# Tuning an antibody Fv against a GYD domain protein

The target is a GYD domain-containing protein from Chloroflexota, and the sequence shown may be just one domain of it. The site is a mostly helical surface, with some strand residues alongside.

Target sequence: MKHMAILTHGPETCAAAIAEIGDKANSALAQLEVGSEKNGVTIEGFWVDPPGHQFYLLADAPNAHAVSQLTVELQLFHWNTVDIHAVITVEEARSLIAH

Starting antibody Fv: VH: EVQLQESGPSLVKPSQTLSLTCSVTGDSRTHFLWSWIRKFPGNKLEYMGYIDILGGPGYHPSLKSRISITRDTSKNQYYLQLNSVTTEDTATYYCASATGRVWGAGTTVTVSS VL: DIVLTQSPATLSVTPGDSVSLSCRASQSVDGYLHWYQQKSHESPRLLIKYADKLASGIPSRFSGSGSGTDFTLSINSVETEDFGMYFCQQVYTEISTFGGGTKLEIK

Here is the predicted structure of the unmutated complex.
């Protein structure tokens, strides 16, 4: 089941401004593939919006808790607010509303 | 699915620089990190370091002063450079995926006069 | 560094025997432990991922168990193709480590 996770931080907790946060961001990237596989999460896309201080993660996972657990294990939860949305493709949405 | 292949010289003299290439072919879009690992005579494995898809490397502390891992994204190639080698660097060198599912065939490097 | 200690160093068995190989970590690696087989002149082959999950294409006679610091690889009814080296690897830290290996050899 697809999830879009939106991770938001402030300018005062940004990886570009604070070396310690930059180290956490680098560590998260280094562990992303292993951590996602262990938690049953498949990464389908990963985007950054530097001016918006946001990351966007499209993930296939059994539920939102698997995605949330991944953000905790990667230490992203400590410097980001995490919003997780269950999402479907346009094709899937069409089948839900088709008559 | 991806395939990995190491290439480089099989013989390097002491004090010189060992340079190896990992060539990645196939669909690598779900891979965010590539590792370099070596196997010594006597069947001991050592994780040397990694490089992520943004070019950020990480190194084993014992190698940090003389190791460099870089990339050329246009060629989908990843490079290992080990400076000031000694006979103790004689090993078979592998590149591998982060999860360990895919390994190259390995390349044996002998450090000898 | 997290040190992984494998035991025994060598295990001599007859085909058809069932065996267990041990890997102990110097500190908790949670469930982030892989097992590999490596035969002469071959690359390592992933057998068990994340302590207890069978890797794709691996025969069901292989299984893994454990968490934290103590891990076991089990081979039910060893076949002649199973002889070779076995390594554990922790992937808990960014810079992973390997155990010293167990050699499975014919008695």
């Amino acid at each position: 089941m697809k999830h879009m996770a939106i991770l938001t931080h402030g300018p005062e907790t940004c990886a570009a401004a604070i070396a310690e946060i930059g180290d956490k961001a680098n560590s998260a990237l280094a562990q992303l593939e292993v951590g996602s596989e262990k938690n049953g999460v498949t990464i389908e896309g990963f985007w950054v919006d530097p001016p918006g201080h946001q990351f966007y993660l499209l993930a296939d996972a059994p539920n939102a808790h698997a995605v949330s657990q991944l953000t905790v294990e990667l230490q992203l939860f400590h410097w980001n607010t995490v919003d997780i949305h269950a999402v479907i493709t346009v094709e899937e949405a069409r089948s839900l509303i088709a008559h | 699915e991806v395939q990995l292949q190491e290439s480089g010289p099989s013989l390097v003299k002491p004090s010189q620089t060992l340079s190896l290439t990992c060539s990645v072919t196939g669909d690598s879009r779900t891979h965010f990190l590539w590792s370099w690992i070596r196997k010594f005579p006597g069947n001991k494995l050592e994780y040397m370091g990694y490089i992520d898809i943004l070019g950020g490397p990480g190194y084993h502390p014992s190698l940090k002063s003389r190791i460099s891992i870089t990339r050329d994204t246009s060629k989908n190639q990843y490079y290992l450079q080990l400076n000031s080698v000694t006979t103790e660097d004689t090993a078979t060198y592998y590149c591998a995926s982060a999860t360990g599912r895919v390994w190259g065939a390995g390349t044996t490097v002998t450090v000898s006069s | 560094d997290i040190v992984l200690t494998q035991s025994p160093a060598t295990l001599s068995v007859t085909p058809g025997d069932s065996v267990s190989l041990s890997c102990r970590a110097s500190q908790s690696v949670d469930g982030y432990l892989h097992w590999y087989q490596q035969k002469s002149h071959e690359s390592p082959r992933l057998l068990i991922k994340y302590a207890d999950k069978l890797a794709s294409g691996i025969p069901s006679r292989f299984s893994g168990s454990g968490s934290g610091t103590d891990f076991t690889l089990s081979i039910n009814s060893v076949e002649t193709e199973d002889f070779g080296m076995y390594f554990c690897q922790q992937v808990y830290t960014e810079i992973s480590t390997f155990g010293g290996g167990t050699k499975l050899e014919i008695k």

Binder residues carry H: for the heavy chain or L: for the light chain, numbered sequentially along each, while target residues have no prefix. Every structure here comes from a model, and every binding effect is a prediction rather than a measurement. Each mutant is made from, and compared with, the baseline, meaning the best design so far.

## 1. L:K53R

Q: What happens when L:K53R exchanges one positive side chain for another in CDR-L2?

A: The mutation is predicted to improve binding, and this mutant becomes the baseline. The lysine has no stable contact with the target, whereas the arginine packs against K38 and hydrogen-bonds to the backbone of E37 and K38. Its longer reach and broad guanidinium group probably suit those backbone carbonyls.

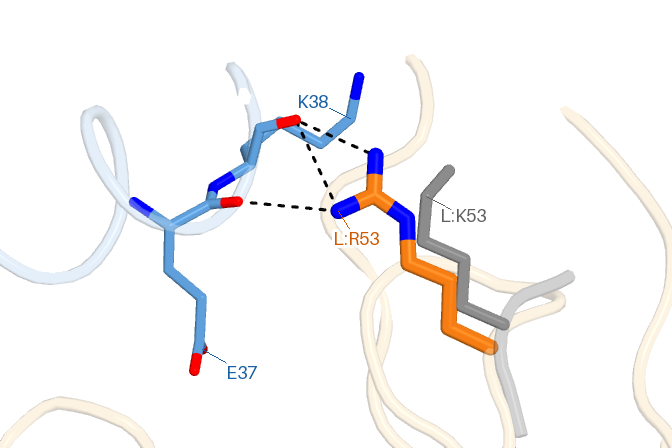
L:K53R beside target E37 and K38, with the old side chain in gray, the new one in orange and target residues in blue. The close-ups each come from a single predicted structure, whose polar contacts are dashed; the discussion ignores those that don't recur across predictions.

## 2. L:Y32H

Q: How does a smaller aromatic ring fare in CDR-L1, with L:Y32H?

A: The mutant is far less likely to bind, by the model, and is dropped. The tyrosine lies against V34 and K38 and hydrogen-bonds to E73. With histidine, the model cannot place the antibody reliably. The shorter, more polar ring probably cannot both cover V34 and reach E73.

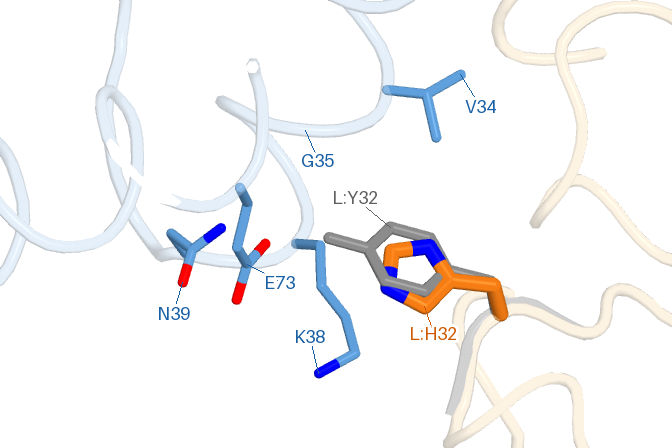
L:Y32H, laid onto the earlier design's pose, with target V34, K38 and E73.

## 3. L:D52S

Q: What does H:D52S do by trading an acid for a small alcohol in CDR-H2?

A: Predicted binding is essentially unchanged, so the baseline stays. Serine keeps the aspartate's packing on L29 and adds a hydrogen bond to N26, as does the backbone of H:G56. Elsewhere, H:F32 reaches F46 and L:K49 packs on E37, but H:T99 loses E37. The new contacts bring no net benefit.

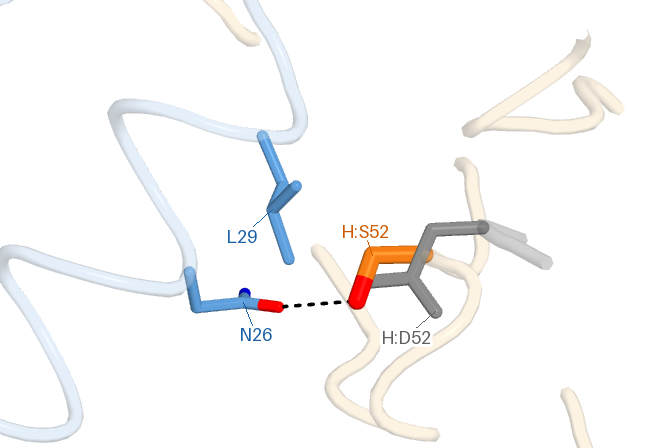
H:D52S with target N26 and L29.

## 4. H:Y50K

Q: What follows when H:Y50K puts a lysine in place of a CDR-H2 tyrosine?

A: The modelled interface deteriorates sharply, and the mutation is discarded. The tyrosine rests on A30, which the lysine only grazes, and L:E94 loses its packing on Q31. An alanine's methyl group is likely better covered by a flat ring than by a flexible, charged chain.

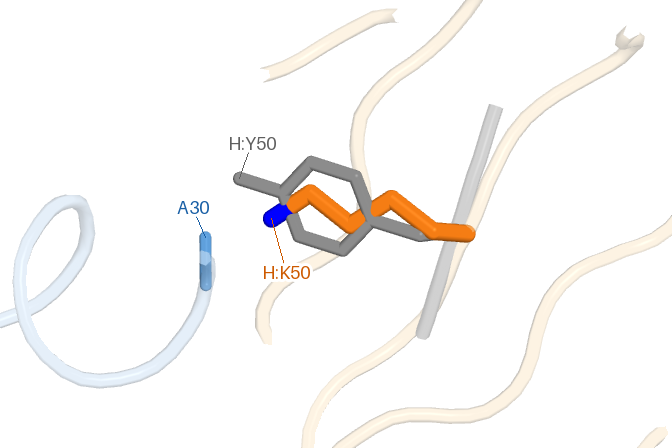
H:Y50K with target A30.

## 5. L:Y50E

Q: What is the effect of L:Y50E, which replaces a ring with an acid in CDR-L2?

A: The mutant scores far below the baseline and is set aside. The tyrosine packs against V34, E37 and K38, and hydrogen-bonds to E37 and the V34 backbone. The glutamate mutant has no dependable bound arrangement. It plausibly suffers both from losing the ring and from bringing negative charge next to E37.

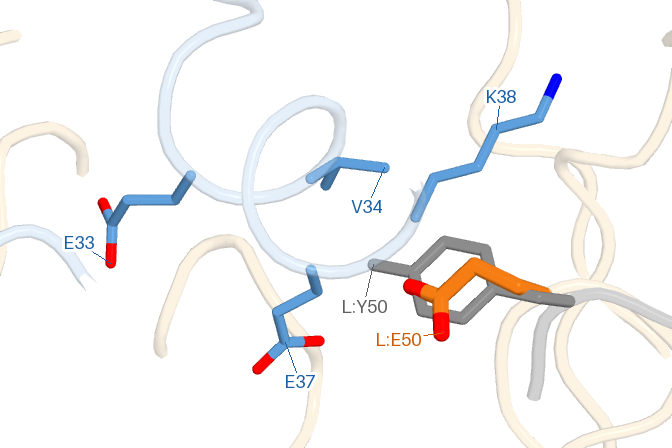
L:Y50E with target E33, V34, E37 and K38.

## 6. L:R53Y

Q: How does the design respond to a tyrosine in CDR-L2, with L:R53Y?

A: Predicted binding is greatly reduced, so the arginine stays. Its packing on K38 and hydrogen bonds to the E37 and K38 backbone vanish, and the tyrosine forms nothing lasting in return. Since lysine also fails to engage here, arginine's particular shape and hydrogen-bond donors seem to matter beyond size or charge alone.

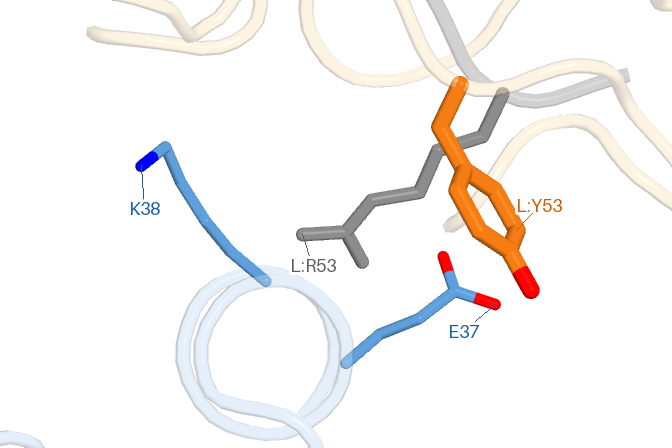
L:R53Y with target E37 and K38.

## 7. H:T99V

Q: What comes of H:T99V, which swaps a hydroxyl for a methyl in CDR-H3?

A: This mutation is predicted to impair binding severely and is not kept. The threonine packs against E33 and E37, while the valine mutant cannot be positioned with confidence. The side chains are nearly the same shape, so polarity is the likely issue: a hydroxyl is a better neighbour for carboxylates than a methyl is.

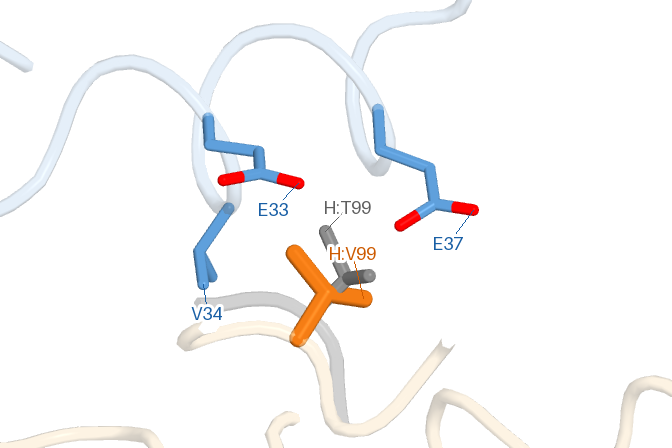
H:T99V with target E33, V34 and E37.

## 8. H:D52N

Q: What happens when H:D52N turns the CDR-H2 aspartate into its amide?

A: The mutant scores about level with the baseline, which is retained. Like serine, asparagine packs on L29 and hydrogen-bonds to N26. H:F32 again reaches F46, while H:T99 loses its packing on E37 and L:E94 its packing on Q31. The position appears to accept small polar residues, charged or not.

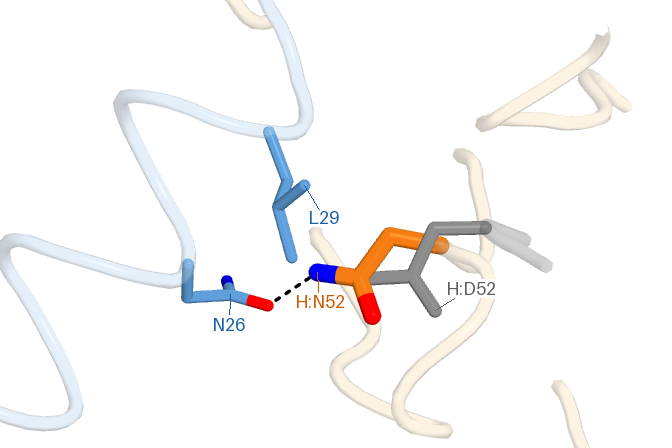
H:D52N with target N26 and L29.

## 9. H:L33I, L:G31T and L:Y50R

Q: How do H:L33I in CDR-H1, L:G31T in CDR-L1 and L:Y50R in CDR-L2 fare together?

A: By the model, this mutant is much less likely to bind, and none of the mutations is kept. In the baseline, H:L33 packs on A30 and bonds to E33 through its backbone, L:G31 brushes K38, and L:Y50 engages V34, E37 and K38. The mutant yields no trustworthy placement. Losing the tyrosine is a plausible cause, given L:Y50E, but the effects cannot be separated.

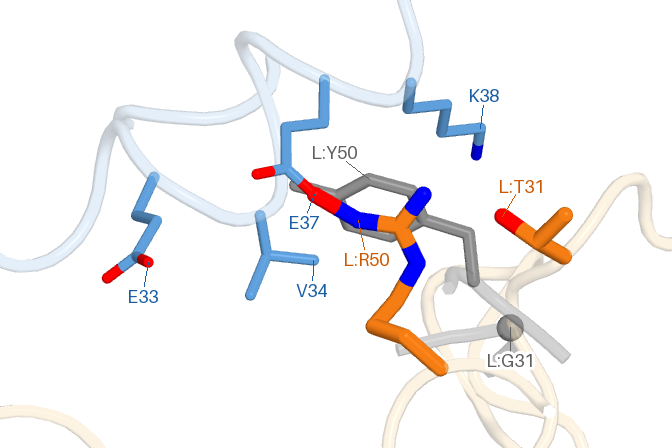
L:Y50R and L:G31T with target E33, V34, E37 and K38.

## 10. L:E94P

Q: What does a proline do in CDR-L3, with L:E94P?

A: The modelled interface improves, and the mutant becomes the baseline. Proline keeps the glutamate's packing on S27, A30 and Q31 but gives up its hydrogen bond to S27. The H:L33 backbone bond to E33 and the L:V91 contact with V34 also go, so the contacts do not explain the gain. Shedding a charge beside a largely uncharged patch may help, as may stiffening the loop.

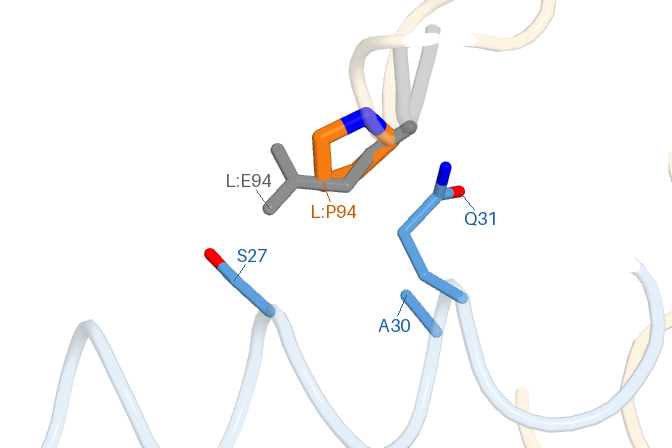
L:E94P with target S27, A30 and Q31.

## 11. H:Y50R

Q: How does arginine compare with the CDR-H2 tyrosine, in H:Y50R?

A: Predicted binding is sharply reduced, and the tyrosine stays. Like lysine, arginine hardly reaches A30, and L:P94 loses A30 too. The contacts of H:L33 with E33 and L:V91 with V34 return, and L:D30 no longer sits close to the like-charged E73, yet these do not compensate. Both basic substitutions suggest that A30 needs close, uncharged cover.

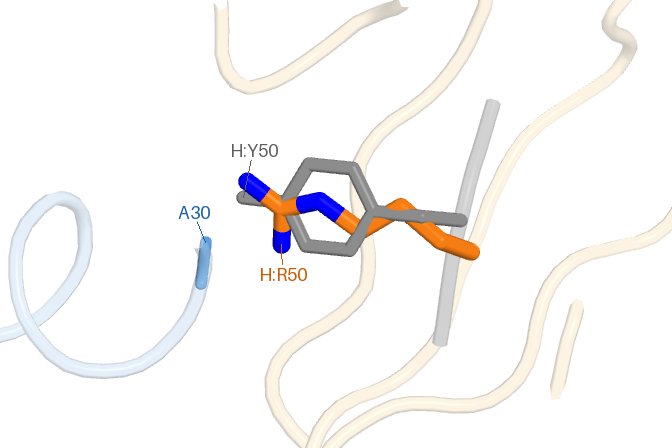
H:Y50R with target A30.

## 12. H:S28T, H:L54S and L:D30S

Q: What is the joint effect of H:S28T in CDR-H1, H:L54S in CDR-H2 and L:D30S in CDR-L1?

A: Predicted binding is improved, and all three mutations enter the baseline. Neither residue at H:28 holds a contact with the target. H:L54S gives up most of its packing on L29, L:D30S removes a negative charge near E73, and the H:L33 backbone bond to E33 returns. Relief of repulsion is a reasonable explanation, but no mutation is tested alone, so none can take the credit.

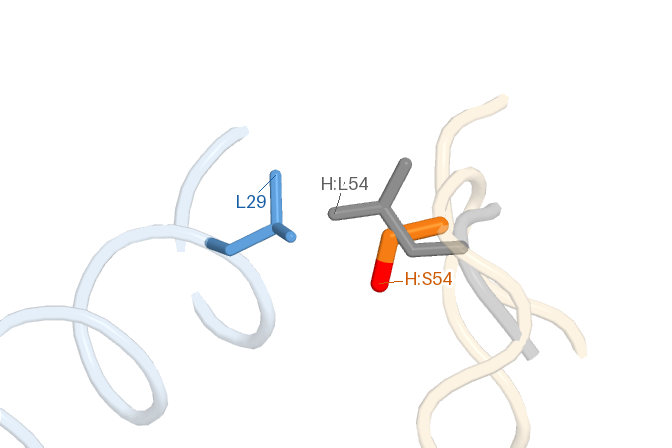
H:L54S with target L29.

## 13. L:G31E

Q: What happens when L:G31E adds an acidic side chain to CDR-L1?

A: Predicted binding is about the same, so the glycine remains. Where glycine only skims K38, glutamate packs against it and forms a salt bridge. L:Y50 and L:V91 also gain packing on V34. The salt bridge may merely repay the cost of stripping water from the charges and restraining their flexible side chains.

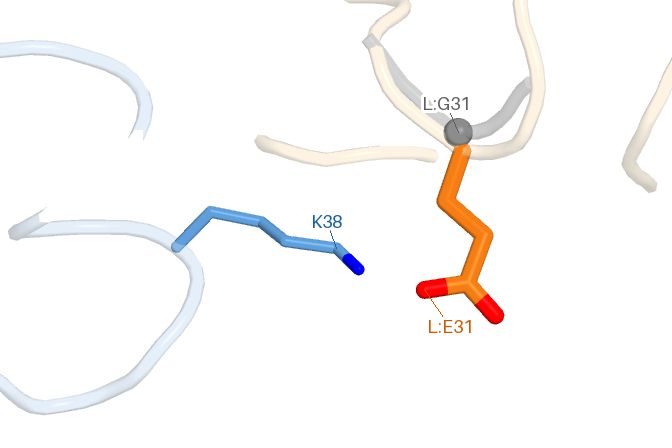
L:G31E with target K38.

## 14. L:G31D, L:Y50W and L:Y92L

Q: How does the combination of L:G31D, L:Y50W and L:Y92L, one in each light-chain CDR, perform?

A: It scores below the baseline and is dropped. The aspartate forms a salt bridge with K38, and the leucine keeps the backbone bond to Q31. Tryptophan packs on V34 and K38 and still hydrogen-bonds to E37, but lacks the tyrosine's bond to the V34 backbone and its packing on E37.

L:K49 gains packing on E37, while L:Y32 loses V34, L:R53 its packing on K38, and L:P94 its hold on S27. The larger ring may displace its neighbours, though any of the mutations could contribute.

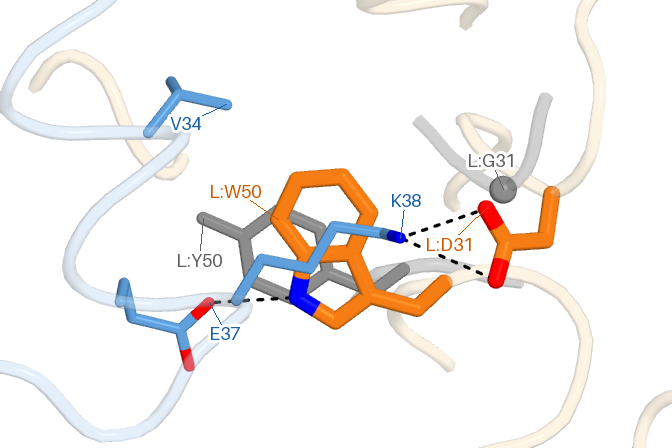
L:Y50W and L:G31D with target V34, E37 and K38.

## 15. H:R29L

Q: What results from H:R29L, a change from charged to nonpolar in CDR-H1?

A: The mutation is predicted to impair binding and is left out. The arginine makes only glancing contact with I43, and the leucine has no stable partner. Further along the loop, H:H31 and the H:F32 backbone lose their hydrogen bonds to E33, and H:F32 loses L32, although L:Y50 gains packing on V34. The arginine may therefore act indirectly, supporting the loop's shape or position.

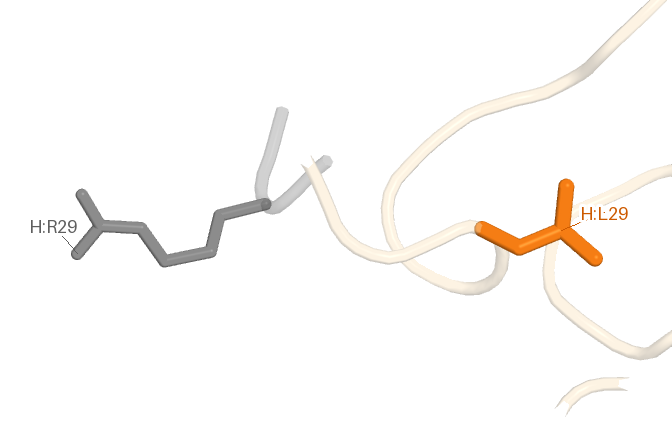
H:R29L, with the old binder laid onto the new pose and no target residue close enough to be drawn.

## 16. L:Y50Q, L:Y92Q and L:T93S

Q: What happens with L:Y50Q in CDR-L2 alongside L:Y92Q and L:T93S in CDR-L3?

A: The modelled interface deteriorates badly, and the baseline stands. Beforehand, L:Y50 engages V34, E37 and K38, the L:Y92 backbone bonds to Q31, and L:T93 lightly touches Q31. Afterwards, the model settles on no reliable complex. Blame cannot be assigned to one mutation, but the result fits the other mutants lacking an aromatic ring at L:50.

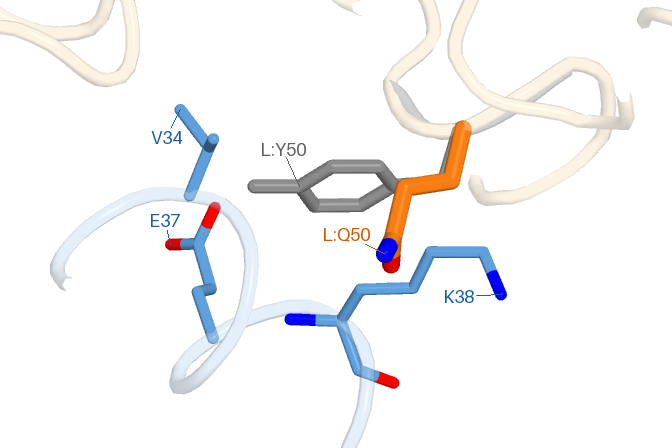
L:Y50Q, laid onto the earlier design's pose, with target V34, E37 and K38.

## 17. L:P94Q

Q: What does L:P94Q do by replacing the CDR-L3 proline with a neutral amide?

A: Predicted binding hardly shifts, and the proline is retained. Glutamine packs on S27 but loses A30 and Q31, while L:V91 regains V34. Since glutamine resembles the original glutamate without its charge, the earlier gain may owe more to removing that charge than to proline's rigidity.

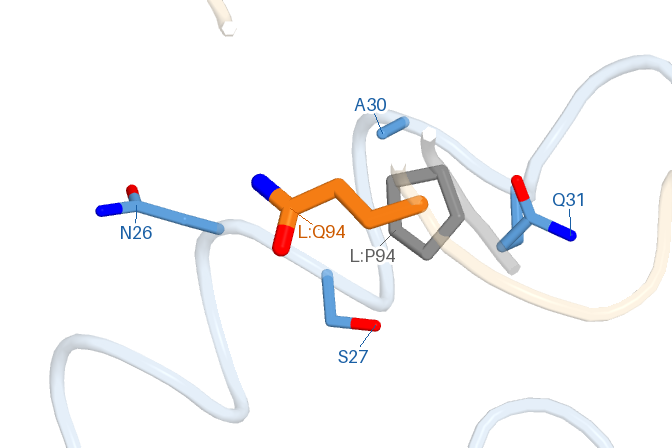
L:P94Q with target N26, S27, A30 and Q31.

## The best design

Mutant 12 is the best overall, carrying H:S28T, H:L54S, L:D30S, L:K53R and L:E94P. It scores far above the starting design, and the model is confident in its interface.

Final sequence: VH: EVQLQESGPSLVKPSQTLSLTCSVTGDTRTHFLWSWIRKFPGNKLEYMGYIDISGGPGYHPSLKSRISITRDTSKNQYYLQLNSVTTEDTATYYCASATGRVWGAGTTVTVSS VL: DIVLTQSPATLSVTPGDSVSLSCRASQSVSGYLHWYQQKSHESPRLLIKYADRLASGIPSRFSGSGSGTDFTLSINSVETEDFGMYFCQQVYTPISTFGGGTKLEIK

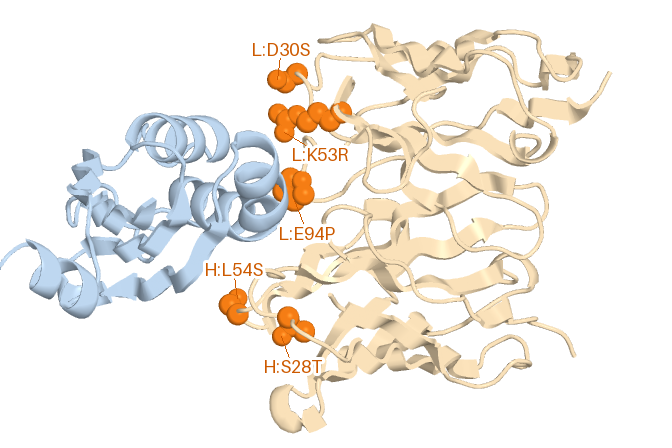
The whole final complex, with the target in pale blue, the binder in pale orange and side chains that differ from the start as orange spheres.

## What this target wants from a binder

The predictions favor aromatic cover along the target's helix: tyrosine at H:50 over A30, at L:32 across V34, K38 and E73, and at L:50 against V34, E37 and K38. They also favor arginine at L:53 to reach the backbone around K38, and threonine over valine at H:99 beside E33 and E37.

H:H31, H:F32 and H:L33 hold E33, apparently supported by H:R29, and framework residue L:K49 pairs with E37. L:94 does well with an uncharged residue, and a neutral L:30 near E73 is part of an improved combination. H:52 tolerates aspartate, serine or asparagine, and L:31 glycine or glutamate.

The changes to avoid, by the model, are basic residues at H:50, an acid at L:50, histidine at L:32, tyrosine at L:53, valine at H:99 and leucine at H:29. Extra polar contacts with N26, or a salt bridge from L:31 to K38, bring no predicted gain by themselves.